The binder covered a surface of several β-strands, a short helical segment and neighbouring loops on the purine-binding chemotaxis protein CheW from Clostridiaceae. It was a 113-residue nanobody (VHH), numbered here sequentially along its chain rather than by an antibody scheme. All structures and binding outcomes were computed predictions, and none was measured experimentally.

Target sequence: MNGKALTFFINEKMFGLDIKLVKEISRKVEFSEVPDSDPNIVGLMNLRGQVVTLFRLSNILELESSSQNDESACIILKALPNQPHQIGFLIDRTGDVVDIQDGWCEKTPANVEEVKSEYIKEVVKLDNKLLLMLDTDVVFDTQ

Starting nanobody: QVQLVESGGGLVQPGRSLRLSCAASGYPFEFLNMAWYRQAPGKQRELVASIEDDGSTDYADSVKGRFTISRDNGKNTVYLQMNSLKPEDTAVYYCNVLGDLYWGQGTQVTVSS

A model of the two together, with the target as the first chain:
């Protein structure tokens, strides 16, 4: 992509998504658990009267998380096509908004560390680290 | 990097008006949800007004009918028009983008005779 990405961390790996998809970030995460729900769903968050389905992204990506510390946050997405409700997800900590140029992007290799390549749109090289751009359509497929 | 600069604060008498401005840089403004918060001495920061990228607005009950949030995407600026000011509106007013991610440095509004 060429534009701006919001970066964030899970298991010390740097992830990103197009900032156009982001509604907001909340560092005060309060939710109600839902019995018998999808194991990847943490619960329901009330964001100023709007119901947000809160996912545990680390579980979806099959990564360990330090989400039990007080520095946990969540990212809330803008309304997605074909989704009746807003979606949010827990992260270990926020990063910054960064500029991405198409020349920095590479095809997702088959063995992107511990993350399945199907969840990653592209990989961006930043200095000495990789930025893994999420494919939110794949990650949050509710079918 | 996103930067937010508030301006337009000051000392005014009750019943008067002020217009706050927040200039955003480092990001295409048209995709941002913007908000104004305020913090009075010894109190928690509270939401005053918000405006989404589609122009939808929301207001705290304490300011409804007196305050108006607006945006000018061509100038990357959000405004807060504050009419019929009361001493209870005295606070530092902060511009905000993306919820808890980016905050301005604040501008002081003091309503006093």
């Amino acid at each position: 992509m060429n534009g701006k990405a919001l970066t964030f961390f899970i298991n010390e790996k740097m992830f990103g998504l197009d900032i156009k998809l982001v509604k907001e970030i909340s560092r005060k995460v309060e939710f109600s658990e839902v019995p018998d729900s999808d194991p990847n769903i943490v619960g329901l968050m009330n964001l100023r009267g709007q119901v947000v389905t809160l996912f545990r992204l680390s579980n979806i990506l099959e990564l360990e998380s330090s989400s039990q510390n007080d520095e946990s946050a969540c990212i809330i997405l803008k309304a997605l096509p074909n989704q009746p409700h807003q979606i949010g997800f827990l992260i270990d900590r926020t990063g910054d908004v960064v500029d991405i140029q198409d020349g920095w992007c590479e095809k997702t290799p088959a063995n992107v560390e511990e993350v399945k390549s199907e969840y990653i749109k592209e990989v961006v090289k930043l200095d000495n680290k990789l930025l893994l751009m999420l494919d939110t359509d794949v990650v949050f497929d509710t079918q | 990097q996103v930067q937010l600069v508030e301006s337009g604060g000051g000392l005014v008498q009750p019943g008067r008006s002020l217009r706050l401005s927040c200039a955003a840089s480092g990001y295409p403004f048209e995709f941002l949800n913007m908000a104004w918060y305020r913090q009075a001495p010894g109190k928690q920061r509270e939401l005053v007004a918000s405006i989404e990228d589609d122009g939808s607005t929301d207001y705290a009950d304490s300011v409804k009918g007196r305050f108006t949030i607006s945006r000018d995407n061509g100038k990357n600026t959000v405004y807060l028009q504050m009419n019929s000011l009361k001493p209870e509106d005295t606070a530092v007013y902060y511009c905000n983008v993306l919820g808890d991610l980016y905050w301005g440095q604040g501008t002081q509004v003091t309503v006093s005779s």

In the starting model, CDR3 of the nanobody ran alongside the target strand containing I25 and formed main-chain hydrogen bonds with it. CDR1 lay over target K4, I19 and K20. In CDR2, E52 and D53 formed salt bridges with target K23 and K78, respectively. Each trial made one edit to the best design so far and was compared with that design.

## Trial 1: L98→A

L98→A was predicted to be favorable for binding to CheW. In CDR3, the leucine had packed against target I19 while its main chain hydrogen-bonded to that of I25. Alanine kept the main-chain bond and packed against target E24 instead. Elsewhere, nanobody Y102 lost its hydrogen bond and packing with target V97. The smaller side chain may have let the loop sit more comfortably against the strand, although the contacts alone did not establish this. The edit was carried forward.

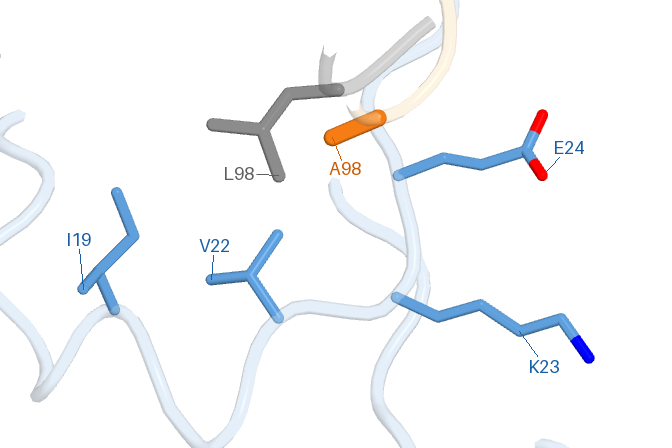
L98→A near target I19, V22, K23 and E24, with the old side chain in gray, the new one in orange and target residues in blue. Here and below, any dashes link polar atoms that lie close in one sampled model; only those that persist from model to model count as bonds in the text.

## Trial 2: F31→L

The F31→L variant was predicted to bind the target better. At this CDR1 position, phenylalanine and leucine both packed against target K20 and formed a hydrogen bond from their backbone to K78. Nanobody Y27 lost its packing against target K4 and I19. With no contact gained, the reason for the improvement was unclear, though a smaller, flexible aliphatic group may have fitted the hydrocarbon part of the lysine better than a ring. The edit was retained alongside A98.

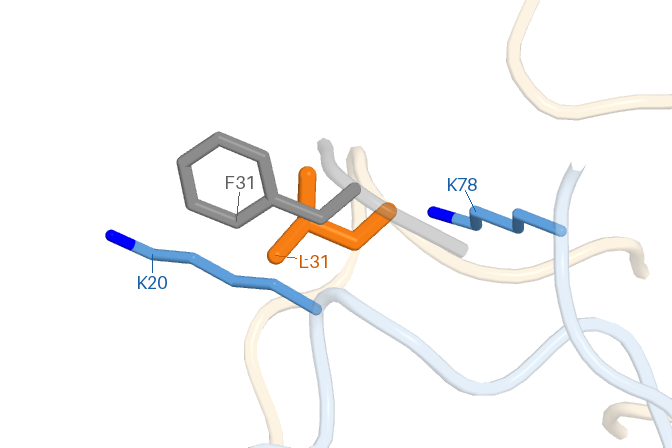
F31→L with target K20 and K78.

## Trial 3: Y27→L

Predicted affinity for the target after Y27→L was essentially unchanged. By this stage the CDR1 tyrosine only grazed target K4, and the leucine made no persistent contact with CheW. Replacing a side chain that had largely left the interface apparently cost little and added little. Y27 was kept.

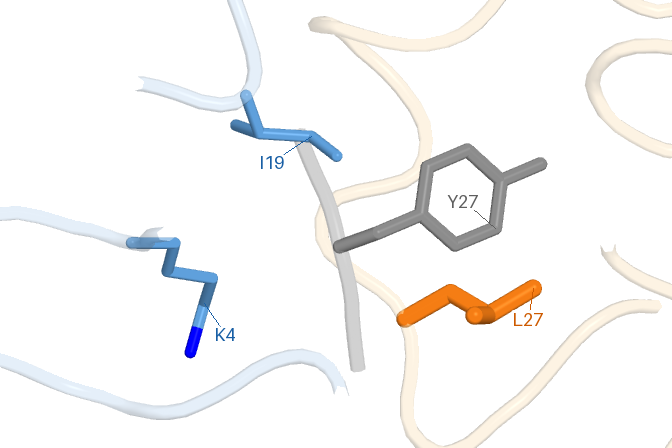
Y27→L with target K4 and I19.

## Trial 4: G99→W

Variant G99→W behaved in the model as a severely compromised binder. The glycine, in the middle of the CDR3 segment paired with the target strand, had made only slight contact with target E24 and I25. Tryptophan packed against E24 and R48, while the neighbouring nanobody residue A98 lost its packing against E24. The large indole probably crowded the pairing, and the loop may also have needed the backbone freedom of glycine. The added contacts did not compensate, and G99 stayed.

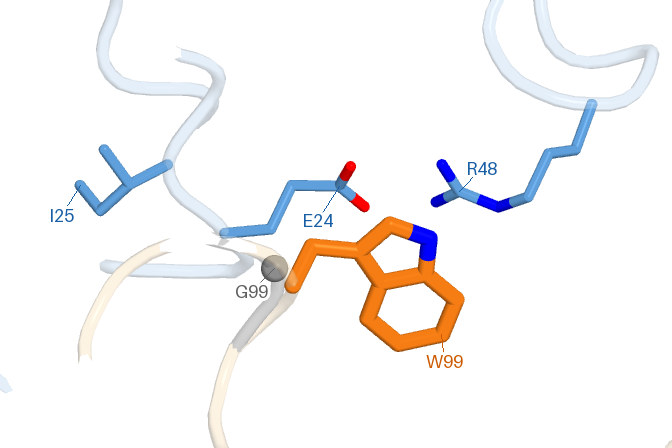
G99→W with target E24, I25 and R48.

## Trial 5: D100→Q

D100→Q was strongly unfavorable for predicted binding. The CDR3 aspartate had packed against target I25, S26 and R27 and formed a main-chain hydrogen bond with I25. Its backbone also bonded to R27, and its side chain bonded to the R27 backbone. With glutamine, the nanobody could not be placed reliably on the target. The edit both lengthened the side chain and removed its charge, and either change could have disrupted this network. It was discarded.

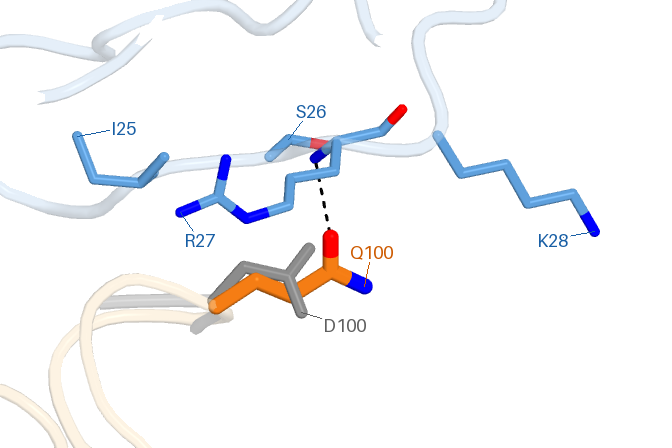
D100→Q with target I25, S26, R27 and K28.

## Trial 6: D100→N

The D100→N variant was expected to bind far worse. It too gave no dependable model of the complex, so none of the aspartate's contacts with target I25, S26 and R27 could be confirmed. Asparagine is almost the same size and shape as aspartate, so extra length could not explain both amide results. The carboxylate itself seemed to matter, plausibly as a strong acceptor for the R27 backbone NH and as a negative charge near target R27 and K28. D100 was kept.

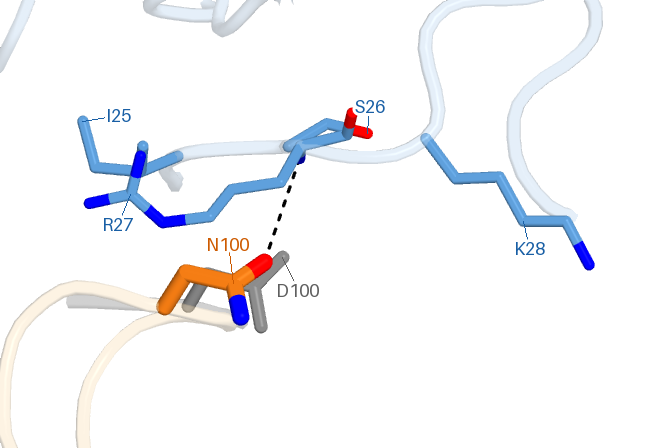
D100→N with target I25, S26, R27 and K28.

## Trial 7: D100→W

Predicted affinity after D100→W was greatly reduced. Again, no well-defined binding arrangement replaced the aspartate's network with target I25, S26 and R27. Tryptophan, like both amides, lacks the carboxylate, and it also brought considerable bulk to a closely fitted position. Extra hydrophobic surface appeared to be no substitute for the specific polar interactions, and the edit was dropped.

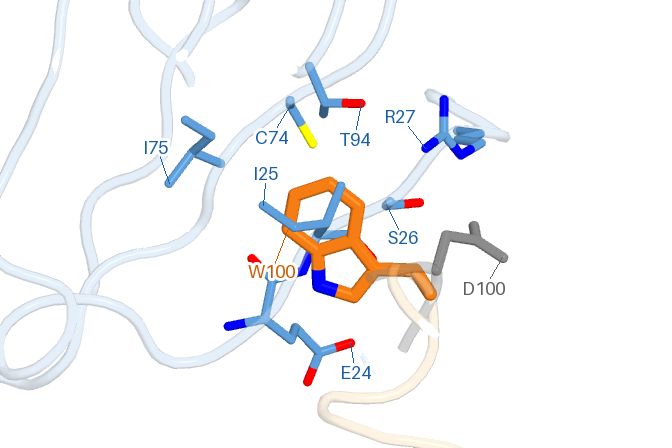
D100→W, with the variant laid onto the earlier design's pose, among target E24, I25, S26, R27, C74, I75 and T94.

## Trial 8: A98→P

Variant A98→P was modelled as a much poorer binder. Alanine had packed against target E24 and hydrogen-bonded to the I25 main chain, whereas the proline variant had no reliable placement on CheW. Proline lacks a backbone NH and restricts the backbone angles, so it probably interfered with the strand pairing that both leucine and alanine had supported. Small size alone was apparently insufficient here. A98 remained.

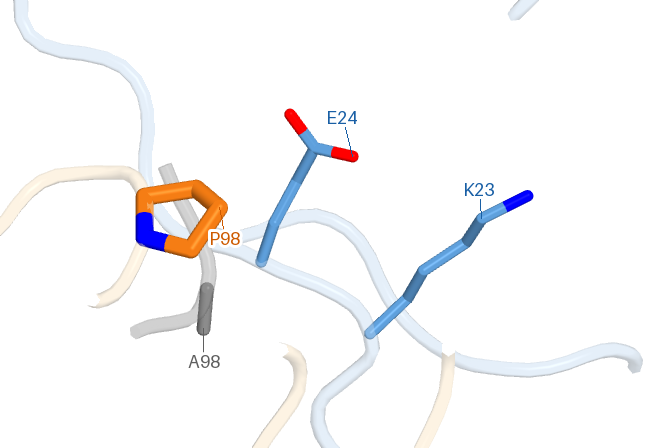
A98→P with target K23 and E24.

## Trial 9: L32→R

L32→R was predicted to be highly unfavorable for the interaction. The CDR1 leucine had packed against target I19. Arginine still did so and added a hydrogen bond to the I19 backbone, but nanobody P28 lost its packing against target K4. Placing a positive charge on a hydrophobic contact, with target K20, K23 and K78 nearby, likely cost more than the new bond returned. L32 was retained.

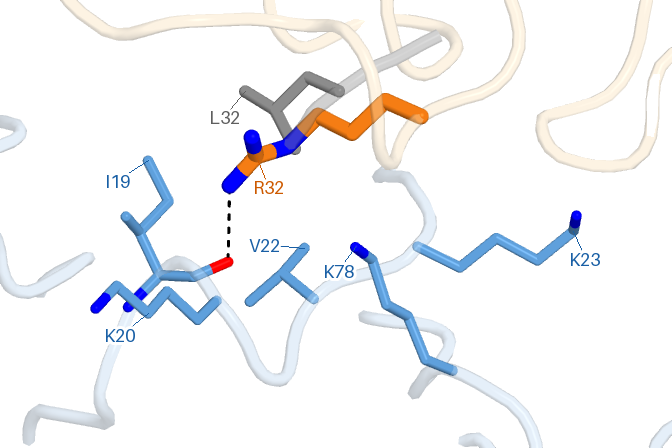
L32→R with target I19, K20, V22, K23 and K78.

## Trial 10: L31→G

The L31→G variant was predicted to bind the target worse. Leucine had packed against target K20 and held a backbone hydrogen bond to K78, while glycine only brushed I19, K20 and K78. Removing the side chain lost the packing and may have loosened the loop enough to lose the bond as well. Together with F31→L, this suggested a preference for a medium-sized hydrophobic residue. L31 stayed in place.

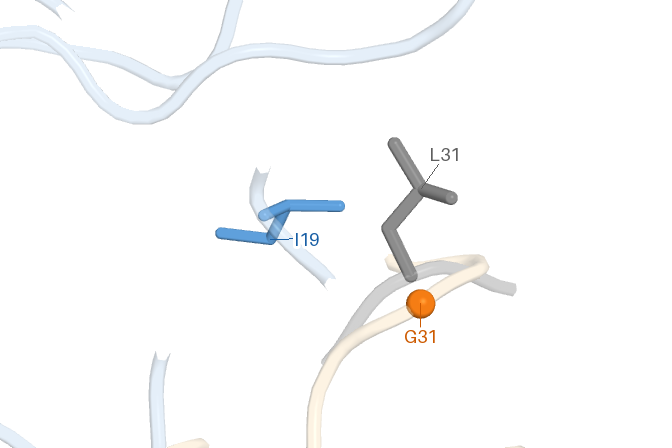
L31→G beside target I19, with the earlier binder laid onto the new pose.

## Trial 11: Y102→V

Computed affinity for the target after Y102→V was reduced. In the model of the best design so far, this CDR3 tyrosine again hydrogen-bonded to the backbone of target V97. Valine, shorter and without a hydroxyl, made no lasting target contact, although nanobody Y27 regained its packing against target K4. Loss of the tyrosine's reach may have explained the decline, but its bond came and went between models, which left that reading tentative. Y102 was kept.

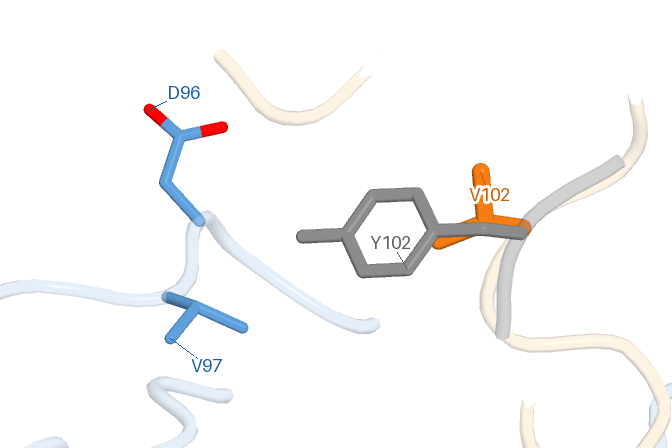
Y102→V with target D96 and V97.

## Trial 12: L101→I

Variant L101→I behaved as a greatly weakened binder in the prediction. The CDR3 leucine had packed against target I25, and with isoleucine the position of the nanobody became uncertain. The two residues have the same mass and similar hydrophobicity, but isoleucine branches closer to the backbone. The result therefore pointed to a strict shape requirement, either in the packing against I25 or in the conformation of the loop. The edit was not kept.

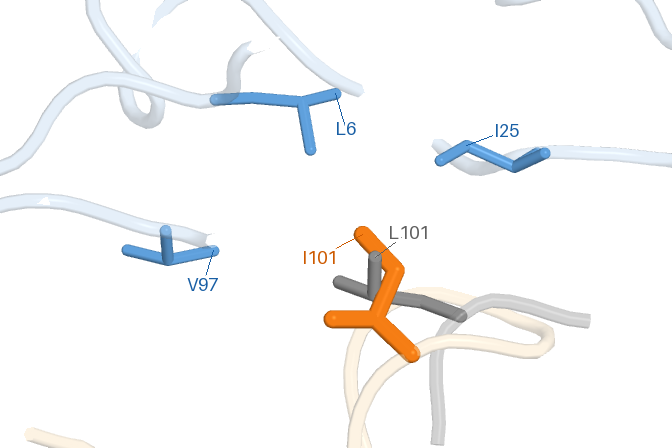
L101→I with target L6, I25 and V97.

## Trial 13: P28→Y

P28→Y had an unfavorable effect on modelled binding. The CDR1 proline had packed against target K4 and I19. Tyrosine kept the K4 contact but exchanged I19 for V97. The compact proline ring may have suited the surface by I19 better, and its rigidity may have helped to hold the shape of CDR1. P28 was retained.

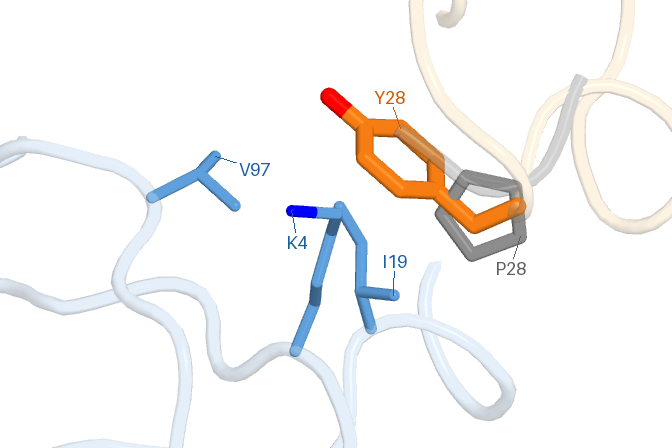
P28→Y with target K4, I19 and V97.

## Trial 14: N33→D

The N33→D variant was predicted to bind CheW better. The CDR1 asparagine had made only marginal contact with target K23, whereas aspartate formed a salt bridge with it. This gave the lysine a second acidic partner alongside nanobody E52. Because the edit added a charge with almost no change in size, electrostatic complementarity was the likely source of the gain. It was carried forward with L31 and A98.

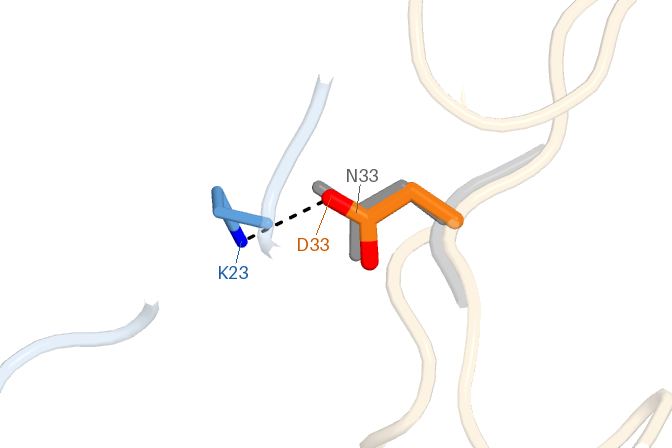
N33→D with target K23.

## Trial 15: G26→E

Affinity after G26→E was predicted to fall. The CDR1 glycine had lightly touched target K4 and V97, and glutamate made no consistent contact, forming no salt bridge with K4. Elsewhere, nanobody V2 lost its packing against target V97, and A98 lost its packing against E24. Glycine may have permitted a backbone turn that glutamate disfavored, shifting the nanobody slightly. G26 was kept.

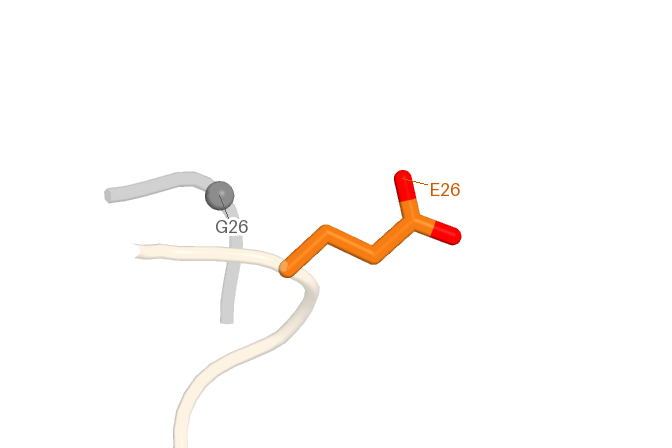
G26→E, with no target residue close enough to be drawn.

## Final design

The best design overall came from trial 14 and combined F31→L, N33→D and L98→A. It was predicted to bind far better than the starting nanobody, and its interface was modelled with confidence.

Final nanobody: QVQLVESGGGLVQPGRSLRLSCAASGYPFELLDMAWYRQAPGKQRELVASIEDDGSTDYADSVKGRFTISRDNGKNTVYLQMNSLKPEDTAVYYCNVAGDLYWGQGTQVTVSS

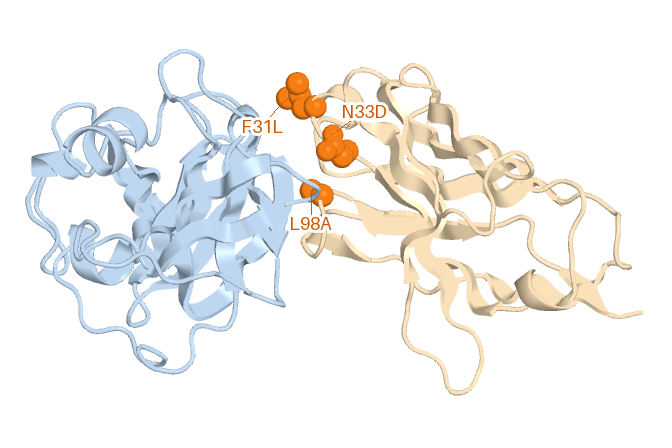
The whole final complex, with the target in pale blue, the binder in pale orange and the side chains that differ from the start as orange spheres.

## What the predictions favored

The predictions favored a CDR3 closely paired with the target segment from E24 to R27. The preferred nanobody residues were a small alanine at 98 with its backbone free to bond to target I25, glycine at 99, aspartate at 100 facing target R27, and leucine at 101 against I25. Proline at 98 and bulk at 99 were heavily penalized, as were even the conservative edits D100→N and L101→I. Tyrosine was preferred to valine at 102, although it held no steady contact in the final model.

Beside this segment, the models favored compact hydrophobic side chains: nanobody P28 against target K4 and I19, L31 against K20, and L32 against I19, with framework V2 resting on target V97. Position 27 tolerated either tyrosine or leucine. Acidic residues suited the places where they could reach a target lysine, with D33 and E52 at K23 and D53 at K78. The predictions argued against an acid in place of G26, a large aromatic at 28, removal of the side chain at 31, and a positive charge at 32 on this lysine-rich surface.